# Side-chain preferences at a nanobody interface with CyaY

The target was the iron-sulfur cluster assembly protein CyaY of *Shewanella putrefaciens*: MAMTDTEFHQLADDMFQAIESAIETAIDEQDADVDIDASGNVLQLEFVDGSKIVINKQEPLHEIWVATRFGGYHFGFVEGKWLDGRNGGEFMPFVQDSILRQGGIKLSF

The starting binder was a nanobody, numbered here sequentially along its chain: ELQLVESGGGLVQAGGSLTVSCAASGDIFEILMSGWSRQAPGKERELVAEIFLNGDTYYADTVKGRFTISRDNAKNTLYLQMNSLKPEDTAMYYCAALAESRSGRYFNHWGQGTQVTVSG

In silico complex, binder last:
């Protein structure tokens, strides 16, 4: 069966909530300096240098889109994992690495 | 309020060309990501092409070499040039964008679509 919109939102929200929780923990425990703004289907991180990572739910495609200063990326849910459509990399390791490279913050999931 | 309006769809013969446009309006400071998707009768919507703020592009394998995505940032307009059209390209074509408003808020929006029909 194809993924429903409800299933997509549940799975994507799980990812968004995990990122938000990890950022809150990094702020509390490591004094990480990052602003987080969640509005609708968009999650924005802003780092001390003014650069951003923007993560976006694309409901009609059942995808998560990501913009970093290094480029743009899209992830689909395939065989129980969120995978990059171009190279097959997993979403959460990608986000973890992107936040470390761009913001100097090491997240734990 | 962000609005996306597609135009330029129509009927075209196989082997022909067509350009569809997507005009973004509203309180827009910058479009970070935008792209085209399509939905044919009886099929799920599929991503066709994307363009990102840094100029990177993505194309689905089914359209590589035939379709070109581009943008005019001054007009907040996204384009899809479709060449060597096939009957299999028949679909409703939708644009989507992730944009930053002048107040710094981010918005994700989809257009209502423009029909492309390839006969022959």
């Amino acid at each position: 069966m194809a993924m429903t919109d409800t299933e997509f939102h549940q799975l994507a929200d799980d990812m968004f909530q995990a990122i938000e929780s990890a950022i809150e923990t990094a702020i509390d425990e490591q004094d990480a300096d990052v602003d987080i703004d969640a509005s609708g289907n968009v999650l924005q991180l802003e780092f001390v240098d003014g650069s951003k990572i923007v993560i976006n739910k694309q409901e009609p495609l059942h995808e998560i889109w990501v913009a970093t200063r290094f480029g743009g990326y899209h992830f689909g849910f395939v065989e129980g994992k969120w995978l990059d459509g171009r190279n097959g990399g997993e979403f959460m390791p990608f986000v973890q690495d992107s936040i470390l490279r761009q913001g100097g913050i090491k997240l734990s999931f | 309020e962000l609005q996306l309006v597609e135009s330029g769809g129509g009927l075209v013969q196989a082997g022909g060309s067509l350009t569809v446009s997507c005009a973004a309006s509203g309180d827009i400071f910058e479009i970070l990501m935008s792209g085209w998707s399509r939905q044919a009768p009886g099929k799920e919507r599929e991503l066709v092409a994307e363009i990102f703020l840094n100029g990177d592009t993505y194309y689905a394998d089914t359209v590589k070499g035939r379709f070109t995505i581009s943008r005019d940032n001054a007009k907040n307009t996204l384009y899809l040039q479709m060449n060597s059209l096939k009957p299999e390209d028949t679909a409703m074509y939708y644009c989507a964008a992730l944009a930053e408003s002048r107040s710094g808020r981010y918005f994700n929006h989809w257009g209502q679509g423009t029909q492309v029909t390839v006969s022959g």

The site lay mainly on the target's β-strands, including Q44, K52, V54, N56, Q58, W65, A67 and G71 to H74. It extended to helical P60 and L61 and to loop residues such as F70 and R86. All structures and outcomes came from computation, and none from experiment. Each round tested one mutation against the parent sequence, the best design up to that point.

## CDR3 and the margin of CDR2

In round 1, S101->T in the binder's CDR3 left the ranking essentially unchanged. Neither serine nor threonine made lasting contact with the target, and the parent sequence was retained.

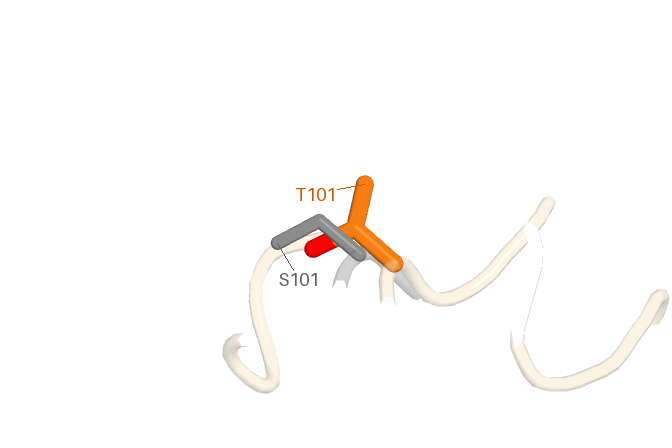
S101->T, with the old side chain in gray and the new in orange; target residues, otherwise blue, are too distant to appear. Each close-up shows one of several predicted models, with close polar atoms joined by dashes; the text goes by what most predictions agree on, which may be fewer bonds.

Round 2, N108->S, ranked far lower and was discarded. This CDR3 asparagine had hydrogen-bonded to target N56, Q58 and the backbone of K57. Serine may be too short to span these partners, but the mutant could not be placed reliably on the target, so its contacts remained unknown.

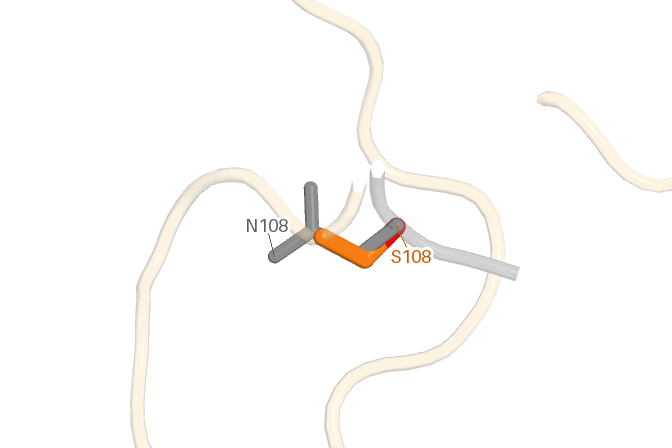
N108->S, with the old binder superimposed on the new pose and no target residue in range.

With L53->S in round 3, predicted binding was slightly stronger, and the mutant became the parent sequence. This CDR2 position had no stable partner before or after. A hydrogen bond appeared between binder R105 and target S39, but it had also appeared in round 1 without benefit, leaving the gain unexplained.

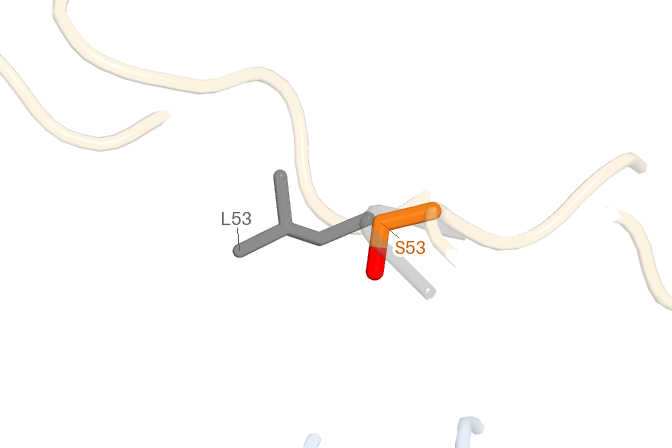
L53->S, with no target residue near enough to draw.

Round 4 repeated S101->T on the new parent sequence, where it ranked lower and was dropped. The position still lay clear of the target. Elsewhere, binder R105 lost its links to target D37 and S39, among other shifts, but no direct contact accounted for the decline.

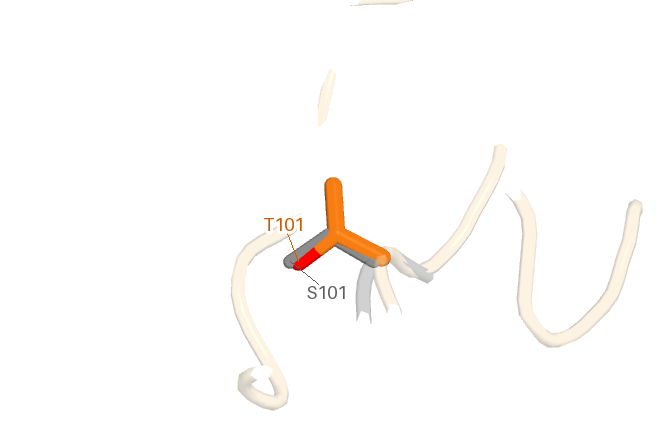
S101->T in the S53 background, with no target residue in range.

In round 5, Y106->M scored about level and was not adopted. The CDR3 tyrosine had rested against target Q44, K52 and V54, and methionine kept Q44 and V54. An aromatic ring therefore appeared dispensable here.

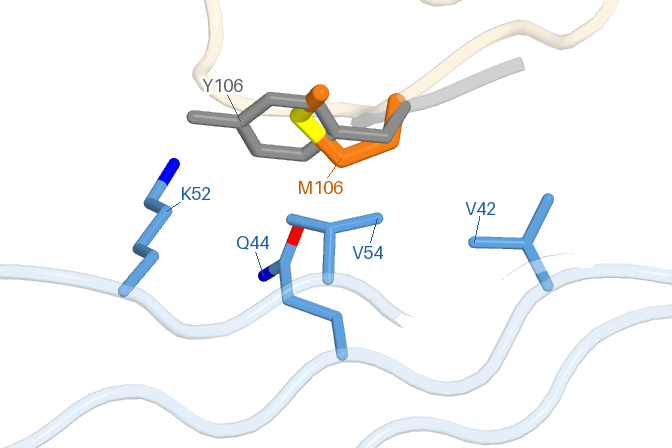
Y106->M beside target V42, Q44, K52 and V54.

## CDR2, CDR1 and the surface around target G72

Round 6 introduced F52->T, which was predicted to bind far more tightly and was carried forward. Both CDR2 side chains lay against target G72. With threonine, binder M33 also reached target Y73, and binder E50 formed a salt bridge with target R86. Glycine leaves the strand backbone exposed, and a compact residue opposite it plausibly let neighbouring side chains settle closer.

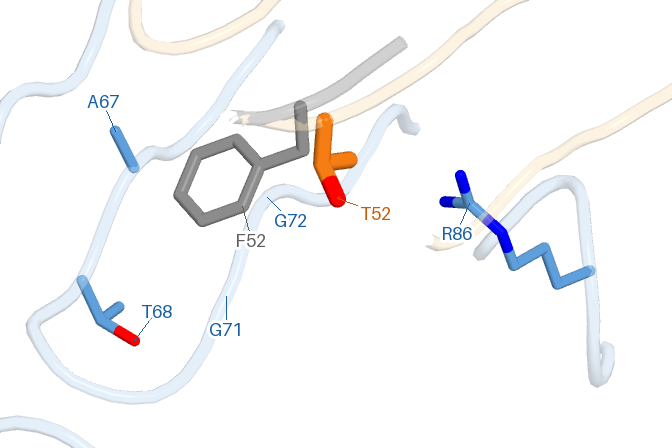
F52->T among target A67, T68, G71, G72 and R86.

E30->D, in round 7, made no appreciable difference and was not kept. Neither acidic residue engaged the target steadily from this CDR1 position. The salt bridge between binder E50 and target R86 disappeared while other polar contacts formed.

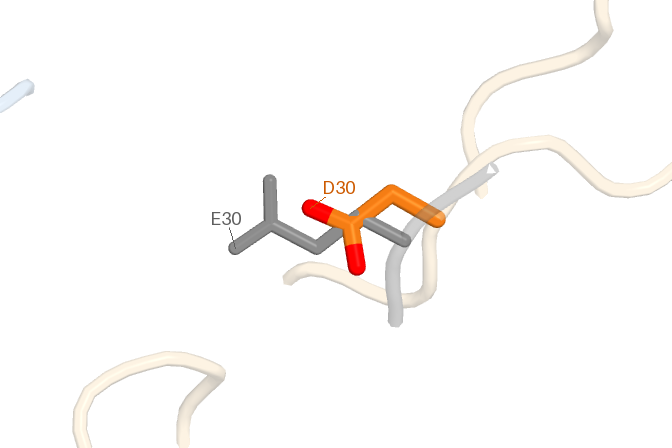
E30->D, with no target residue close enough to show.

In round 8, M33->D was predicted to bind far more weakly and was rejected. The CDR1 methionine had covered target W65, A67, G72 and Y73, whereas aspartate touched only W65. A short, charged group probably suited this largely nonpolar patch poorly, since it would shed water without gaining a compensating partner.

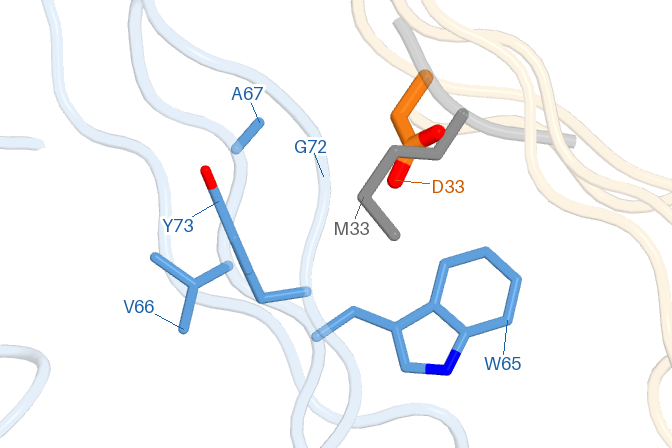
M33->D facing target W65, V66, A67, G72 and Y73.

## CDR3 opposite target Q44 and V54

Round 9, Y106->N, ranked higher and supplied the next parent sequence. Asparagine gave up the ring's contact with target K52, stayed against V54 and hydrogen-bonded to Q44, a natural pairing of two amides. Binder L32 also reached target V54, and binder N54 bonded to the backbone of target F70, so the benefit may have been distributed.

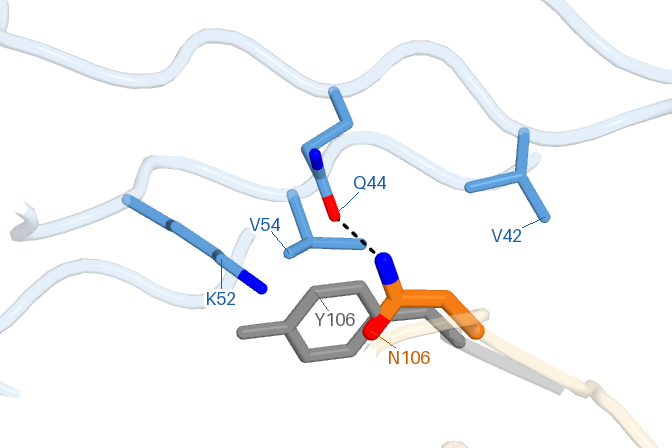
Y106->N with target V42, Q44, K52 and V54.

In round 10, N106->F left predicted binding about the same, so asparagine stayed. Phenylalanine exchanged the hydrogen bond for tyrosine-like packing against target Q44, K52 and V54. Polar and nonpolar solutions both seemed workable, although the contacts did not explain why phenylalanine matched asparagine when tyrosine had not.

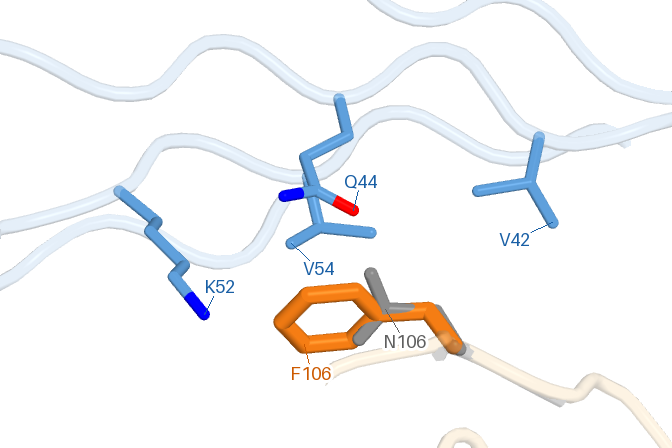
N106->F against target V42, Q44, K52 and V54.

## The flanks at target R86 and K52

Round 11 tested T57->E in CDR2, which ranked alongside the parent sequence and was not retained. Both residues only grazed target R86, and the added negative charge formed no salt bridge with it.

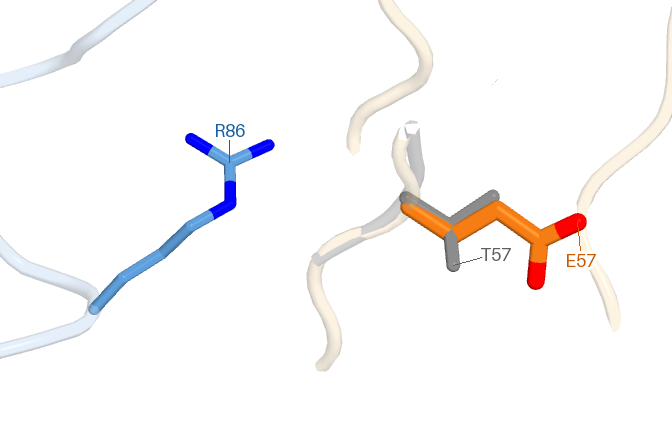
T57->E near target R86.

After E100->P in round 12, predicted binding was much weaker, and glutamate was kept. Its salt bridge with target K52 vanished, and proline found no steady partner. Binder M33 also lost contact with target A67 and Y73. Because proline restricts the backbone, a distortion of CDR3 may have spread across the interface.

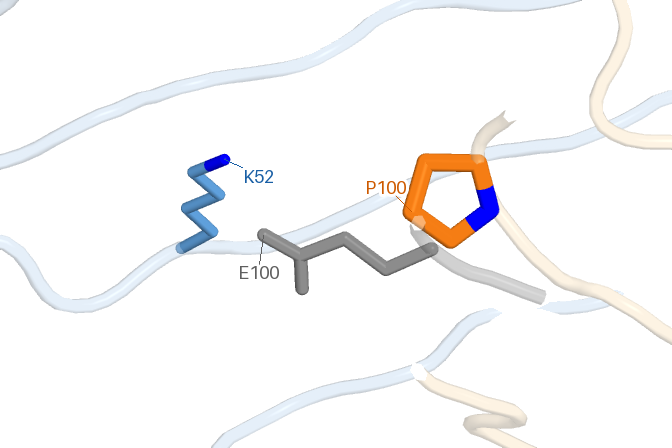
E100->P opposite target K52.

Y58->Q, in round 13, was far inferior by the score and was set aside. The CDR2 tyrosine had packed against target H74 and R86. Glutamine hydrogen-bonded to both but packed only against R86, and binder L47 also lost H74. The new bonds apparently could not replace a broad ring lying against histidine and arginine.

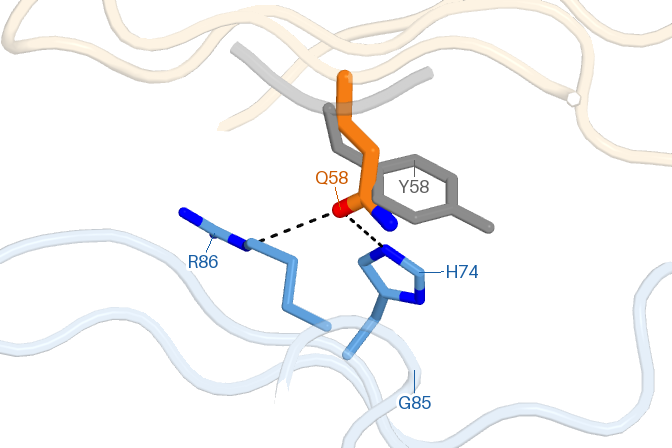
Y58->Q beside target H74, G85 and R86.

In round 14, E50->T was predicted to bind worse and was not kept. The CDR2 glutamate had made a hydrogen bond to target H74 and a salt bridge to R86, whereas threonine simply leaned on W65. It probably lacked the reach and charge to serve that polar pair.

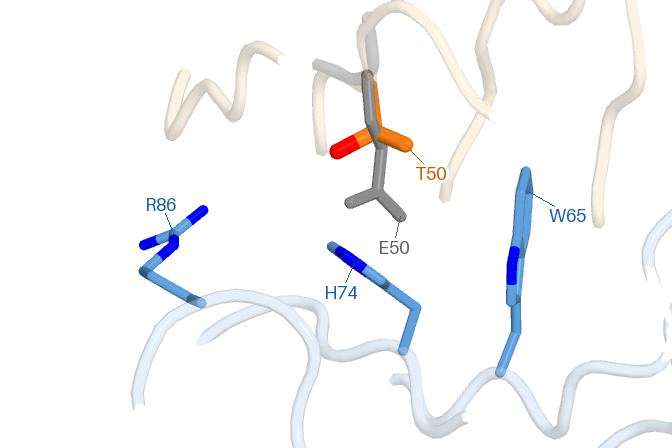
E50->T with target W65, H74 and R86.

Round 15, E100->W, ranked lower, leaving the parent sequence in place. Tryptophan traded the salt bridge for packing across target Q44, K52 and V54, while binder L32 lost its hold on V54. The bulky ring may have crowded a surface that other binder residues already used.

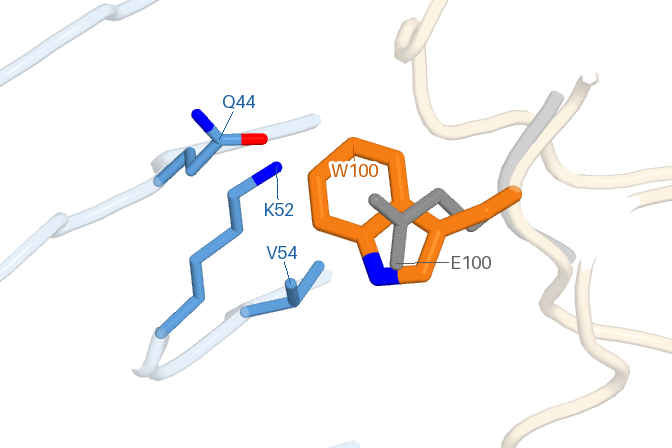
E100->W over target Q44, K52 and V54.

## CDR1 and CDR3 across the central strands

In round 16, M33->L scored much like the parent sequence, which was retained. Leucine kept contact with target W65 and G72 but not A67 or Y73. Set beside the aspartate result, this suggested that nonpolar bulk mattered more than methionine's full reach.

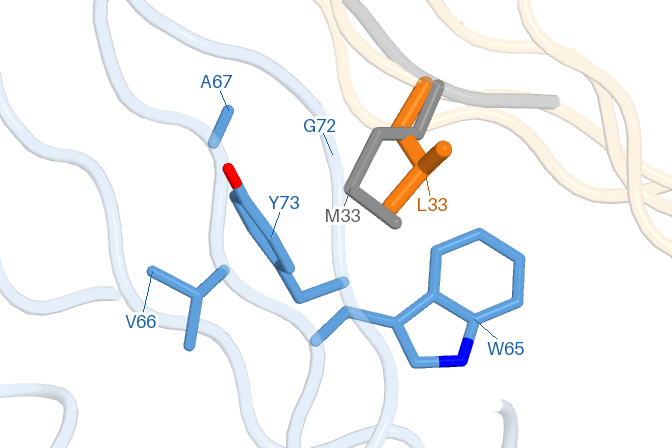
M33->L facing target W65, V66, A67, G72 and Y73.

With E100->Q in round 17, the ranking hardly moved, and glutamate again remained. Glutamine lost the salt bridge and merely brushed target Q44, K52 and V54. The charge pair thus seemed dispensable, implying that proline and tryptophan had been penalized more for their shapes.

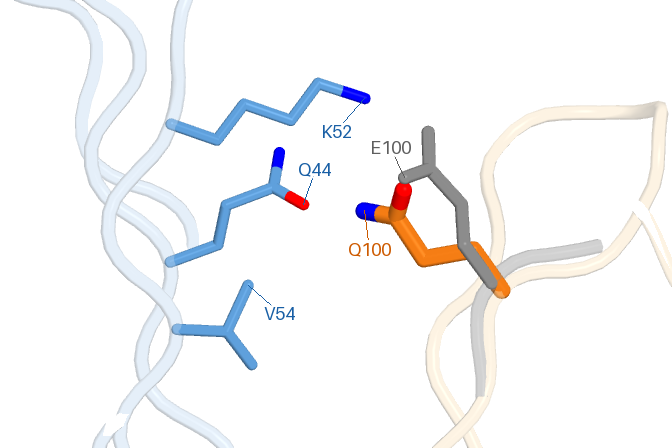
E100->Q near target Q44, K52 and V54.

Round 18, L32->K in CDR1, was predicted to bind more weakly and was discarded. Leucine had spanned target V54 and A67, but lysine retained only A67, and binder W110 lost contact with target L61. A charged side chain was presumably a poor match for the valine and alanine.

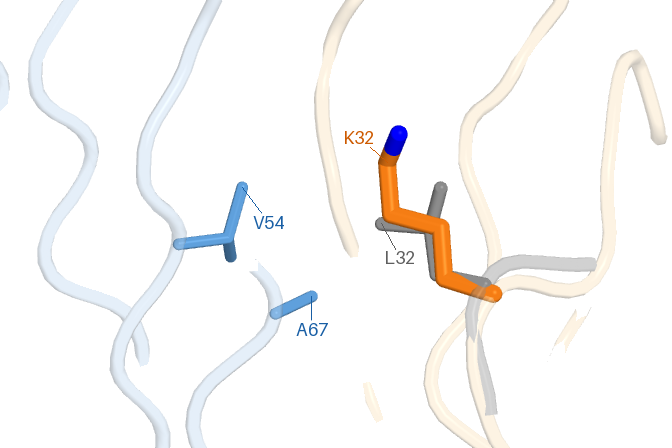
L32->K beside target V54 and A67.

## The interface as a whole

The best design combined L53->S + F52->T + Y106->N and ranked far higher than the starting nanobody, with a confidently predicted interface. Its sequence was: ELQLVESGGGLVQAGGSLTVSCAASGDIFEILMSGWSRQAPGKERELVAEITSNGDTYYADTVKGRFTISRDNAKNTLYLQMNSLKPEDTAMYYCAALAESRSGRNFNHWGQGTQVTVSG

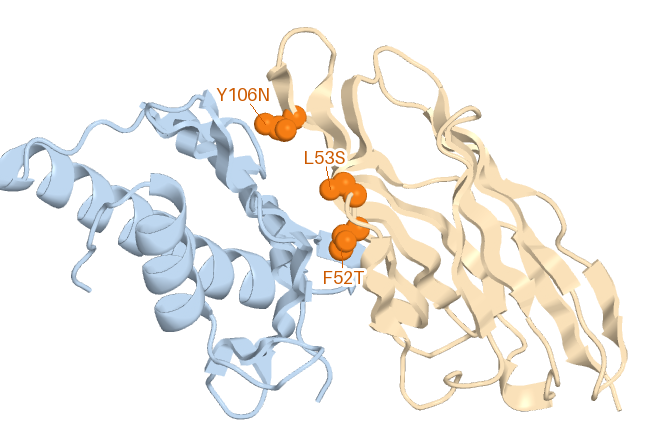
The whole complex, with the target in pale blue, the binder in pale orange and the mutated side chains S53, T52 and N106 as orange spheres.

The predictions favored nonpolar side chains at binder positions 32 and 33, covering target V54, W65 and A67, with either methionine or leucine serving at 33. In CDR2 they favored compact threonine at 52 opposite target G72, together with glutamate at 50 and tyrosine at 58 against target H74 and R86. Serine at 53 helped slightly.

In CDR3, asparagine was preferred to serine at 108, facing target N56 and Q58. Position 106 did best with asparagine or phenylalanine, and position 100 with glutamate or glutamine. Binder framework residues R45, L47 and W110 covered the target's P60 and L61 patch, but were never varied.

By the same predictions, the changes to avoid were lysine at 32, aspartate at 33, phenylalanine at 52, shortening at 50 or 108, loss of the ring at 58, and proline or tryptophan at 100. Threonine at 101 was neutral at best.